The surface this antibody Fv covers is made of helices bordered by loops and short stretches of strand, with aromatic and aliphatic side chains lying among polar and acidic ones. It belongs to a DUF2007 domain-containing protein from unclassified Porticoccaceae.

Target sequence: MIEVYRGSDYFEAQLLKGLMEQDGLQVFLHGAALQGGLGEVPALGHLSIAVNDADGDLAGEIIRAYERGDFSLGDD

Starting design: VH: QVQLQQWGAGLLKPSETLSLTCAVYGGSSRAYLVSWIRQPPGKGLEWIGEIVYYGTANYNPSLKSRVTMSVDTSKNQFSLKVSSVTAADTAVYFCARLQLVPGVQQVWGKGTTVTVSS VL: QSVLTQPPSASGTPGQRVSISCSGSSSNIGVNLVWWYQQLPGTAPKLLIFNNNKRPSGVPDRFSGSKSGTSASLAISGLRSEDEADYYCAAWDNSLDKFVFGTGTKVTVL

In silico complex, binder last:
């Protein structure tokens, strides 16, 4: 398993998971446990997406396509 | 930028299927998902689920057996169906784009009131 | 049962500080980020706070959020009449596998 995404927005994470699943990938979305007390460790993305190691390159390509806007809504 | 407009049947009898539509205007440079949230009269908000633009949905497990979401990509229209309705399904139903991206705020529809008669 | 519990009401006079608690558990607030929504009468909810304590553009700095353990708090300083609304916390719950809104708090400006 390889982590391909980490972020703080649940809805963005679910969107990326859905795009990967649409392409046939097995996708694992995990919430990370918070550690530390008041002010000790800044919260860095609490959501991670992992895929099988063989799918890492395709998952990365899907994320980059998303970040470029290649999956724009509804243009016929 | 992005705007959401909602419509659908407002008055239903028990056992009927609720059907609502949410149209997305303004376009987006990124893919997005549409979430559905409902609010019974005088009560709080309940997340129903969400659907990715290309069709993968994630449903509230408590409602999953009765809920179907779909998208018509040719019209930028997202649909919610809730089968076998009862009075407990009476609520205002909202569609929303809840994901945050830099420079983009969440967008909510104005809501659609659905009443299931007793 | 409600997963995220809030007091049903809170009140203050103009200029006062009002705080709203949100009690959760180790499966939601304890491990996930907290969101706060404002709902003015007759309108859709509006995002007020995300990621525990971040304000979206356009939200005044008199709104602040904090989180400690399995609980979160929204504070409204310098209370104004336009702050009279319902307020909801929200978080993902890992055990229930769903997004959960709190029970809601009606803020009244006296």
């Amino acid at each position: 398993m390889i982590e391909v995404y980490r972020g703080s927005d649940y809805f963005e994470a679910q969107l990326l998971k859905g795009l990967m699943e649409q392409d046939g990938l097995q996708v694992f979305l995990h919430g990370a446990a918070l550690q530390g007390g008041l002010g000790e460790v800044p919260a860095l993305g609490h959501l991670s997406i992992a895929v099988n190691d063989a799918d890492g390159d395709l998952a990365g390509e899907i994320i980059r396509a998303y970040e470029r806007g290649d999956f724009s809504l509804g243009d016929d | 930028q992005v705007q959401l407009q909602q419509w659908g049947a407002g008055l239903l009898k028990p056992s009927e299927t609720l059907s609502l539509t949410c149209a997305v205007y303004g376009g987006s440079s990124r893919a997005y998902l549409v979430s559905w949230i409902r609010q019974p009269p005088g009560k709080g908000l309940e997340w129903i689920g969400e659907i990715v633009y290309y069709g993968t949905a994630n449903y509230n497990p408590s409602l999953k057996s009765r809920v179907t979401m779909s998208v018509d990509t040719s019209k930028n229209q997202f649909s919610l169906k809730v089968s076998s309705v009862t009075a407990a399904d009476t609520a205002v139903y909202f569609c929303a784009r809840l994901q945050l991206v830099p420079g983009v705020q969440q967008v909510w529809g104005k809501g659609t009131t659905v009443t299931v008669s007793s | 049962q409600s997963v995220l519990t809030q007091p049903p009401s809170a009140s203050g006079t103009p200029g006062q500080r009002v705080s709203i608690s949100c009690s959760g558990s180790s499966s939601n607030i304890g491990v996930n980020l907290v969101w706060w929504y404002q709902q003015l009468p007759g309108t859709a909810p509006k995002l007020l706070i995300f990621n525990n304590n971040k304000r979206p553009s356009g939200v005044p700095d008199r709104f602040s959020g904090s989180k400690s353990g399995t609980s979160a708090s929204l504070a409204i300083s310098g209370l104004r009449s336009e702050d009279e609304a319902d307020y909801y916390c929200a978080a993902w719950d890992n055990s229930l596998d769903k997004f959960v809104f709190g029970t809601g708090t009606k803020v009244t400006v006296l």

However plausible they look, the structures and binding effects described here are computed, not measured. Binder residues are marked VH or VL and numbered sequentially along each chain; unmarked residues are the target's.

The first variant combines VH A57T and VH V101K, and computed binding goes up sharply. The starting design cannot be placed reliably on the target, whereas this one can. VH K101, in CDR-H3, forms salt bridges with E12 and E67 and rests against Y66, while VH T57 makes no lasting contact. Charge pairing is a likely explanation, though neither mutation is tested alone. Both are carried forward.

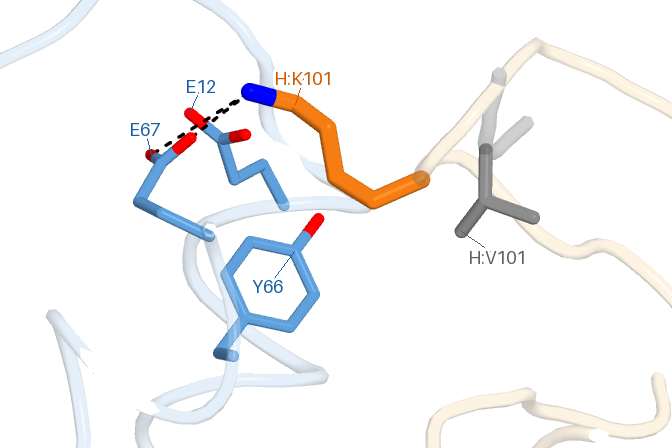
VH V101K near E12, Y66 and E67, with the old binder laid onto the new pose (old side chain gray, new one orange, target residues blue). Here and below, any dashes link polar atoms that lie close in one sampled model; the discussion ignores those that don't recur across predictions.

With VH E50R, in CDR-H2, the design is predicted to bind far more weakly. The glutamate hydrogen-bonds to Y10 and touches F11; with arginine, no reliable binding arrangement emerges. The longer, oppositely charged side chain probably fits poorly here.

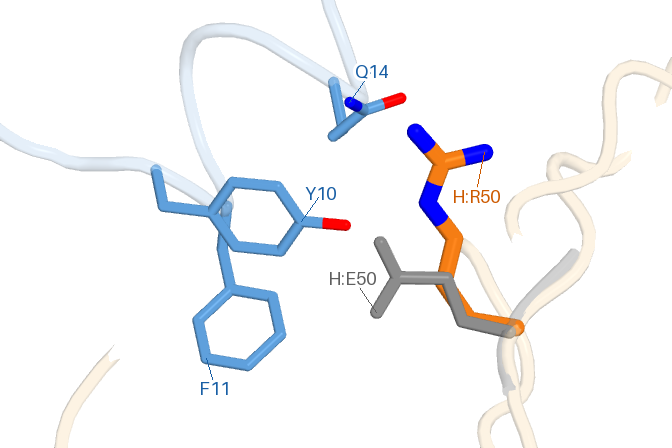
VH E50R near Y10, F11 and Q14, with the variant laid onto the earlier pose.

VH T56S and VH Q106M come together, and computed binding goes up. In CDR-H2, serine retains threonine's hydrogen bond to E21 but no longer touches G18. VH position 106 makes no stable contact before or after. Elsewhere, VH V52 meets Q14 and VL S26 engages L34, while other contacts disappear, including the salt bridge from VH K101 to E12. The interface seems to resettle, and neither mutation can be credited separately. Both are kept.

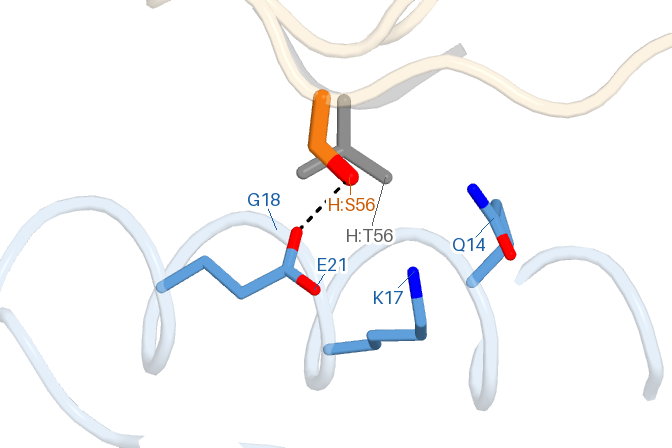
VH T56S beside Q14, K17, G18 and E21.

Pairing VH Y54I with VL L33F leaves computed binding about level with the best design so far. Isoleucine takes over tyrosine's contact with Q22. In CDR-L1, phenylalanine lies against S8 and D9 as leucine does, preserving the backbone hydrogen bond to S8. Neither mutation is adopted.

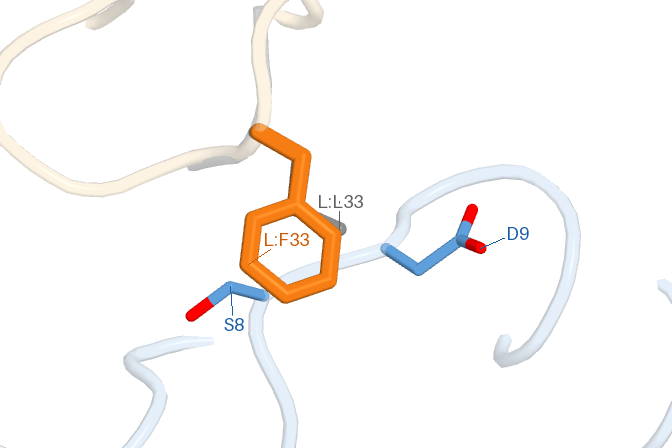
VL L33F beside S8 and D9.

VL S26G, in CDR-L1, makes little difference to predicted binding. Glycine gives up serine's packing against L34 but holds the backbone hydrogen bond to it, suggesting that the side chain contributes little. Serine stays.

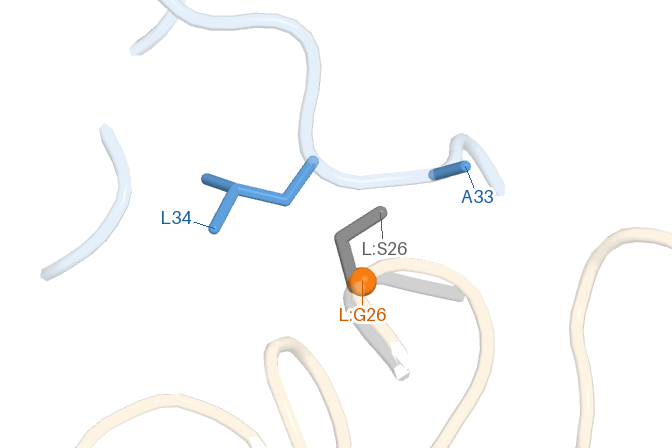
VL S26G near A33 and L34.

At the same position, VL S26Y is predicted to bind about as tightly as the best design so far. Tyrosine spreads over A33, L34 and Q35 and hydrogen-bonds to H46. However, the backbone bond to L34 goes, and VL V31 loses A33 and L34. Gains and losses apparently cancel, and the mutation is dropped.

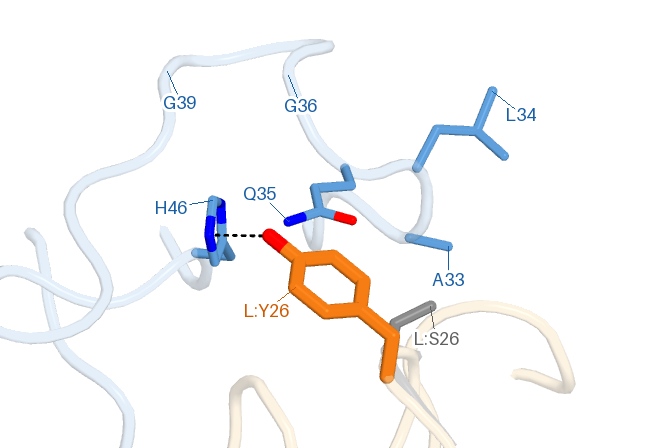
VL S26Y among A33, L34, Q35 and H46.

After VH Y54V, in CDR-H2, computed binding holds steady. Valine reaches Q22 just as tyrosine and isoleucine do, so this contact does not seem to require a ring. Tyrosine is retained.

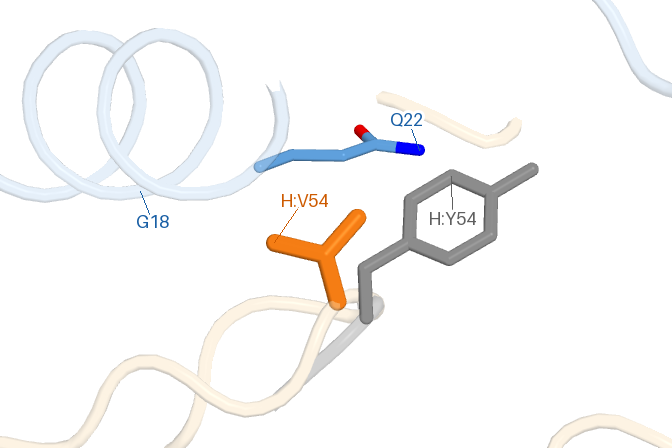
VH Y54V beside G18 and Q22.

VL F99P, in CDR-L3, sends computed binding steeply down. Phenylalanine sits against F11, whereas proline makes no sustained contact. VL S26 also lets go of L34 and VH V52 of Q14, and new hydrogen bonds from CDR-H1 do not compensate. Losing the aromatic pairing is the probable cause, although proline may also distort the loop.

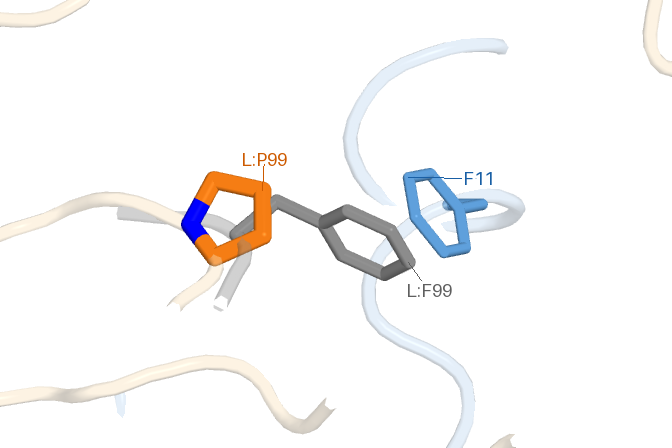
VL F99P next to F11.

The VL L33D variant is predicted to bind more tightly. Aspartate keeps the backbone hydrogen bond to S8 and adds one through its side chain, which neither leucine nor phenylalanine can offer. VL N51 gains a hydrogen bond to D9, VL N32 meets L47 and VH R30 meets L73, although some packing on L15 is lost. These gains seem to outweigh placing a negative charge near D9. The mutation joins the best design so far.

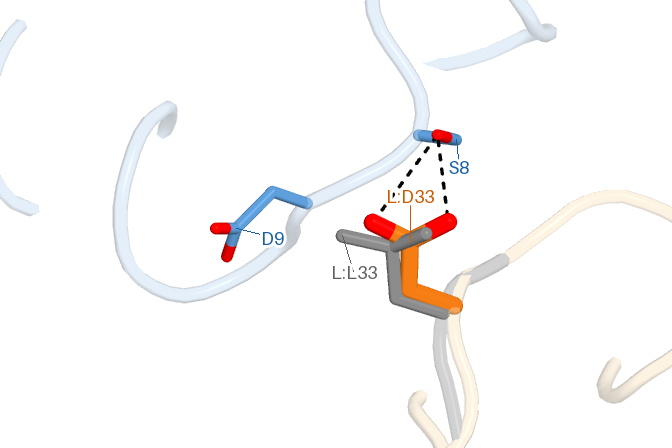
VL L33D beside S8 and D9.

With VH S29H, in CDR-H1, predicted binding is essentially unchanged. Serine's hydrogen bond to the F71 backbone gives way to glancing contact with F71, S72 and L73. New packing elsewhere, on L15 and L19, may offset the loss. Serine remains.

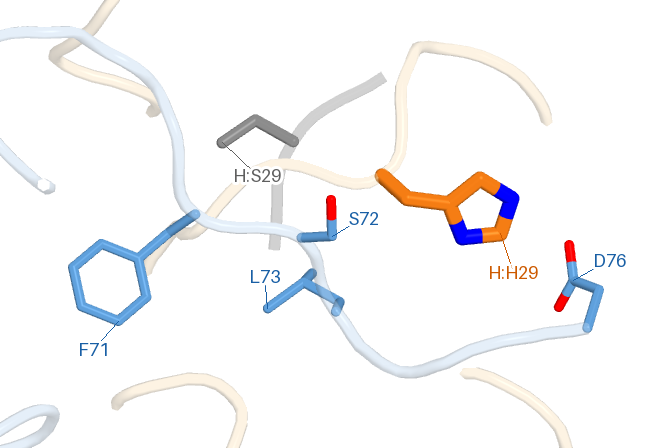
VH S29H near F71, S72, L73 and D76.

VL N32L, in CDR-L1, has no clear effect on computed binding. Leucine keeps asparagine's contact with L47 and adds S8, but neighbouring VL V31 trades L34 and H46 for G45. This looks like a redistribution of contacts, and the mutation is set aside.

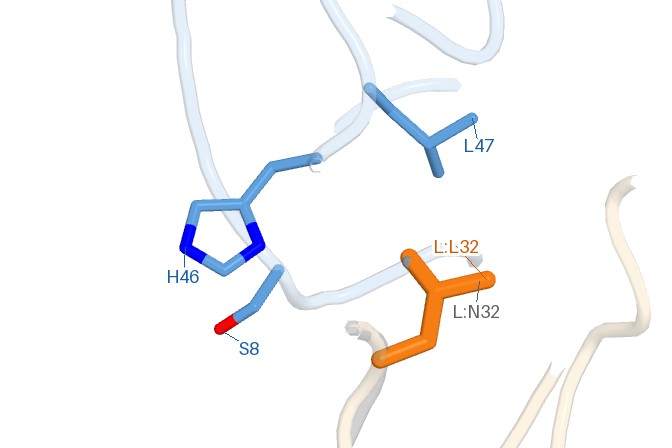
VL N32L among S8, H46 and L47.

When VH E50R is combined with VH L98V, computed binding goes down greatly. Arginine hydrogen-bonds to Q14 but loses glutamate's hold on Y10. In CDR-H3, the shorter valine only grazes F11, against which leucine packs. Since VH E50R is very damaging alone in an earlier background, the valine's share is uncertain.

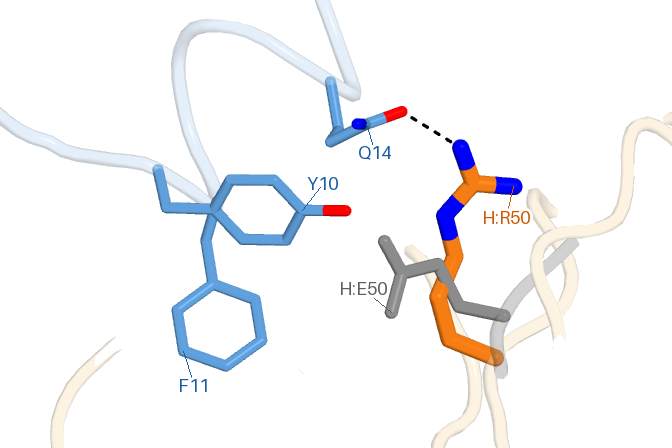
VH E50R beside Y10, F11 and Q14.

VL G30L leaves predicted binding about where it is. Leucine settles against L34, which glycine only brushes, but within the same loop VL S26 loses its packing on L34 and VL N32 leaves L47. The exchange appears even, and glycine stays.

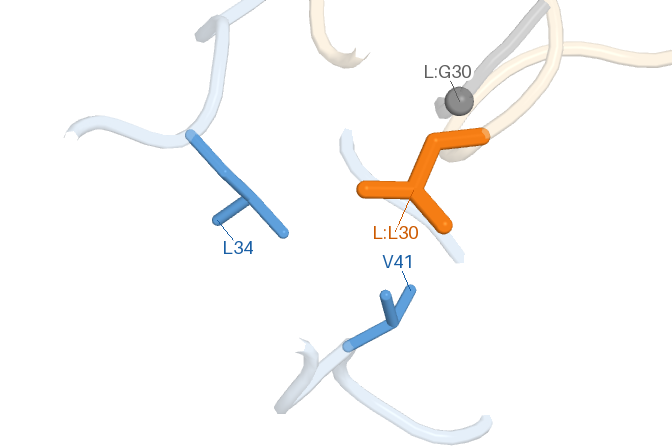
VL G30L near L34 and V41.

A variant carrying VH L100F and VL F99L is predicted to bind about equally well. In CDR-H3, phenylalanine maintains leucine's contacts with F11 and E12 and adds D9. VL L99 still packs against F11, unlike proline, which suggests that a sizeable hydrophobic side chain can serve there without being aromatic. The mutations could also be compensating for each other; neither is kept.

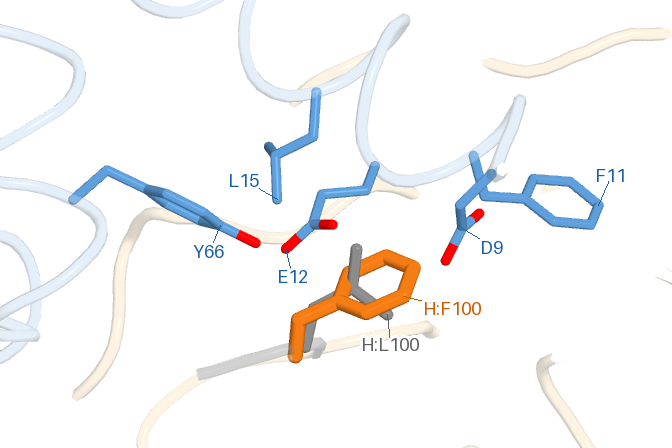
VH L100F among D9, F11, E12, L15 and Y66.

With VL N51H, in CDR-L2, computed binding hardly moves. Histidine reproduces asparagine's hydrogen bond to D9, and its added packing there brings no evident benefit. Asparagine is retained.

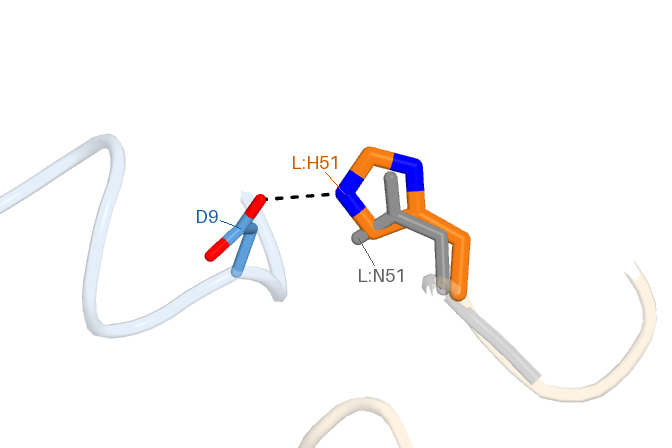
VL N51H next to D9.

VL W92Y and VL N94S, both in CDR-L3, together leave predicted binding much the same. Tyrosine preserves tryptophan's contact with Y10 and also reaches L47. Serine gives up asparagine's packing on G31 and A32 and its hydrogen bond to the A32 backbone, merely skimming L34. Renewed VH contacts with L15 may help balance this. The pair is not carried forward.

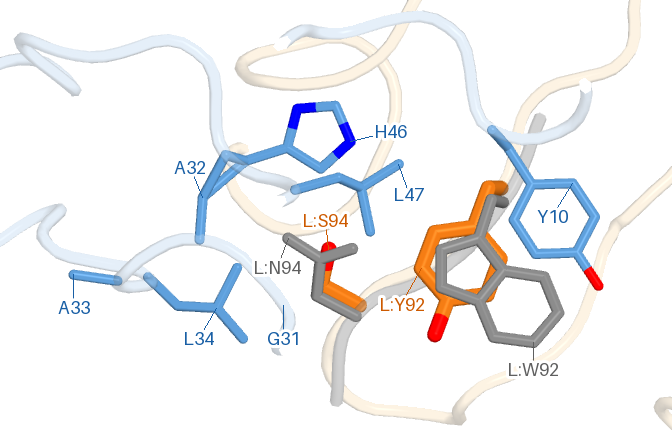
VL W92Y and VL N94S near Y10, G31, A32, L34 and L47.

With VH L33F and VH N58L, the design is predicted to bind much more weakly. In CDR-H1, phenylalanine keeps leucine's contact with F11 and adds L15. In CDR-H2, leucine lies against Y10 and Q14 but cannot form asparagine's hydrogen bond to Y10. Other contacts with Q14, L34 and L47 are lost. The missing hydrogen bond is a plausible cause, as is crowding by the new ring, and this variant cannot separate them.

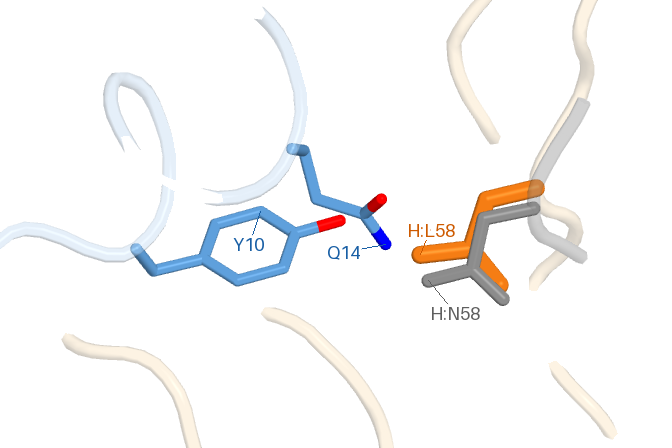
VH N58L beside Y10 and Q14.

On making VH V52W, in CDR-H2, computed binding goes down. Valine nestles against Q14, L15 and G18. Tryptophan lies farther along the helix, on G18, L19 and Q22, and VH E50 loses Q14. The indole is probably too large for the space valine fills.

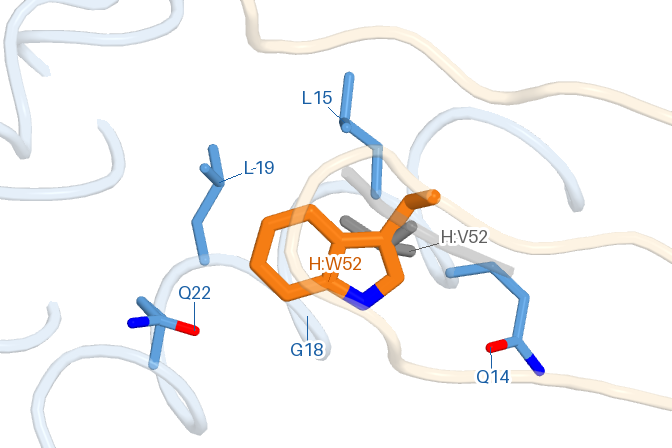
VH V52W along Q14, L15, G18, L19 and Q22.

The best design overall carries VH T56S, VH A57T, VH V101K, VH Q106M and VL L33D. It is predicted to bind far more tightly than the start, with moderate confidence in the modelled interface.

Final design: VH: QVQLQQWGAGLLKPSETLSLTCAVYGGSSRAYLVSWIRQPPGKGLEWIGEIVYYGSTNYNPSLKSRVTMSVDTSKNQFSLKVSSVTAADTAVYFCARLQLKPGVQMVWGKGTTVTVSS VL: QSVLTQPPSASGTPGQRVSISCSGSSSNIGVNDVWWYQQLPGTAPKLLIFNNNKRPSGVPDRFSGSKSGTSASLAISGLRSEDEADYYCAAWDNSLDKFVFGTGTKVTVL

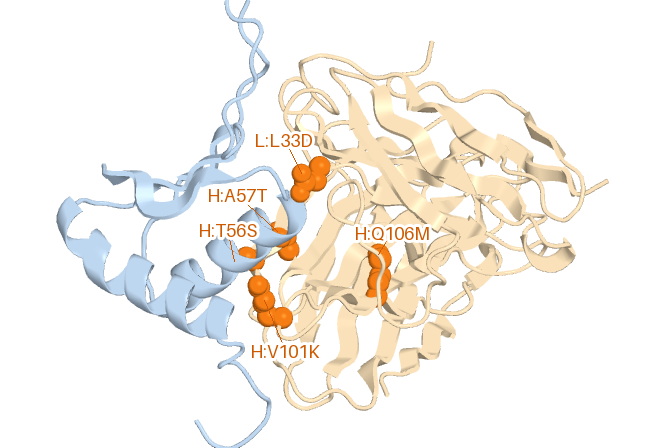
The final complex, with the target pale blue, the binder pale orange and side chains that differ from the start as orange spheres.

The predictions favor a binder that treats the target's neighbouring aromatics differently. F11 takes hydrophobic packing, supplied by VH L33, VH L98, VH L100, VL W35 and VL F99. Y10 takes hydrogen bonds from VH E50 and VH N58, with VL W92 alongside. Around this centre, they favor a compact side chain at VH 52, aspartate at VL 33 to bond with S8 and, on the evidence of paired mutations only, lysine at VH 101 near Y66 and serine at VH 56 facing E21. Extra bulk against the L34 loop brings no predicted gain. The changes to avoid are arginine at VH 50, proline at VL 99, tryptophan at VH 52, and the combination of phenylalanine at VH 33 with leucine at VH 58.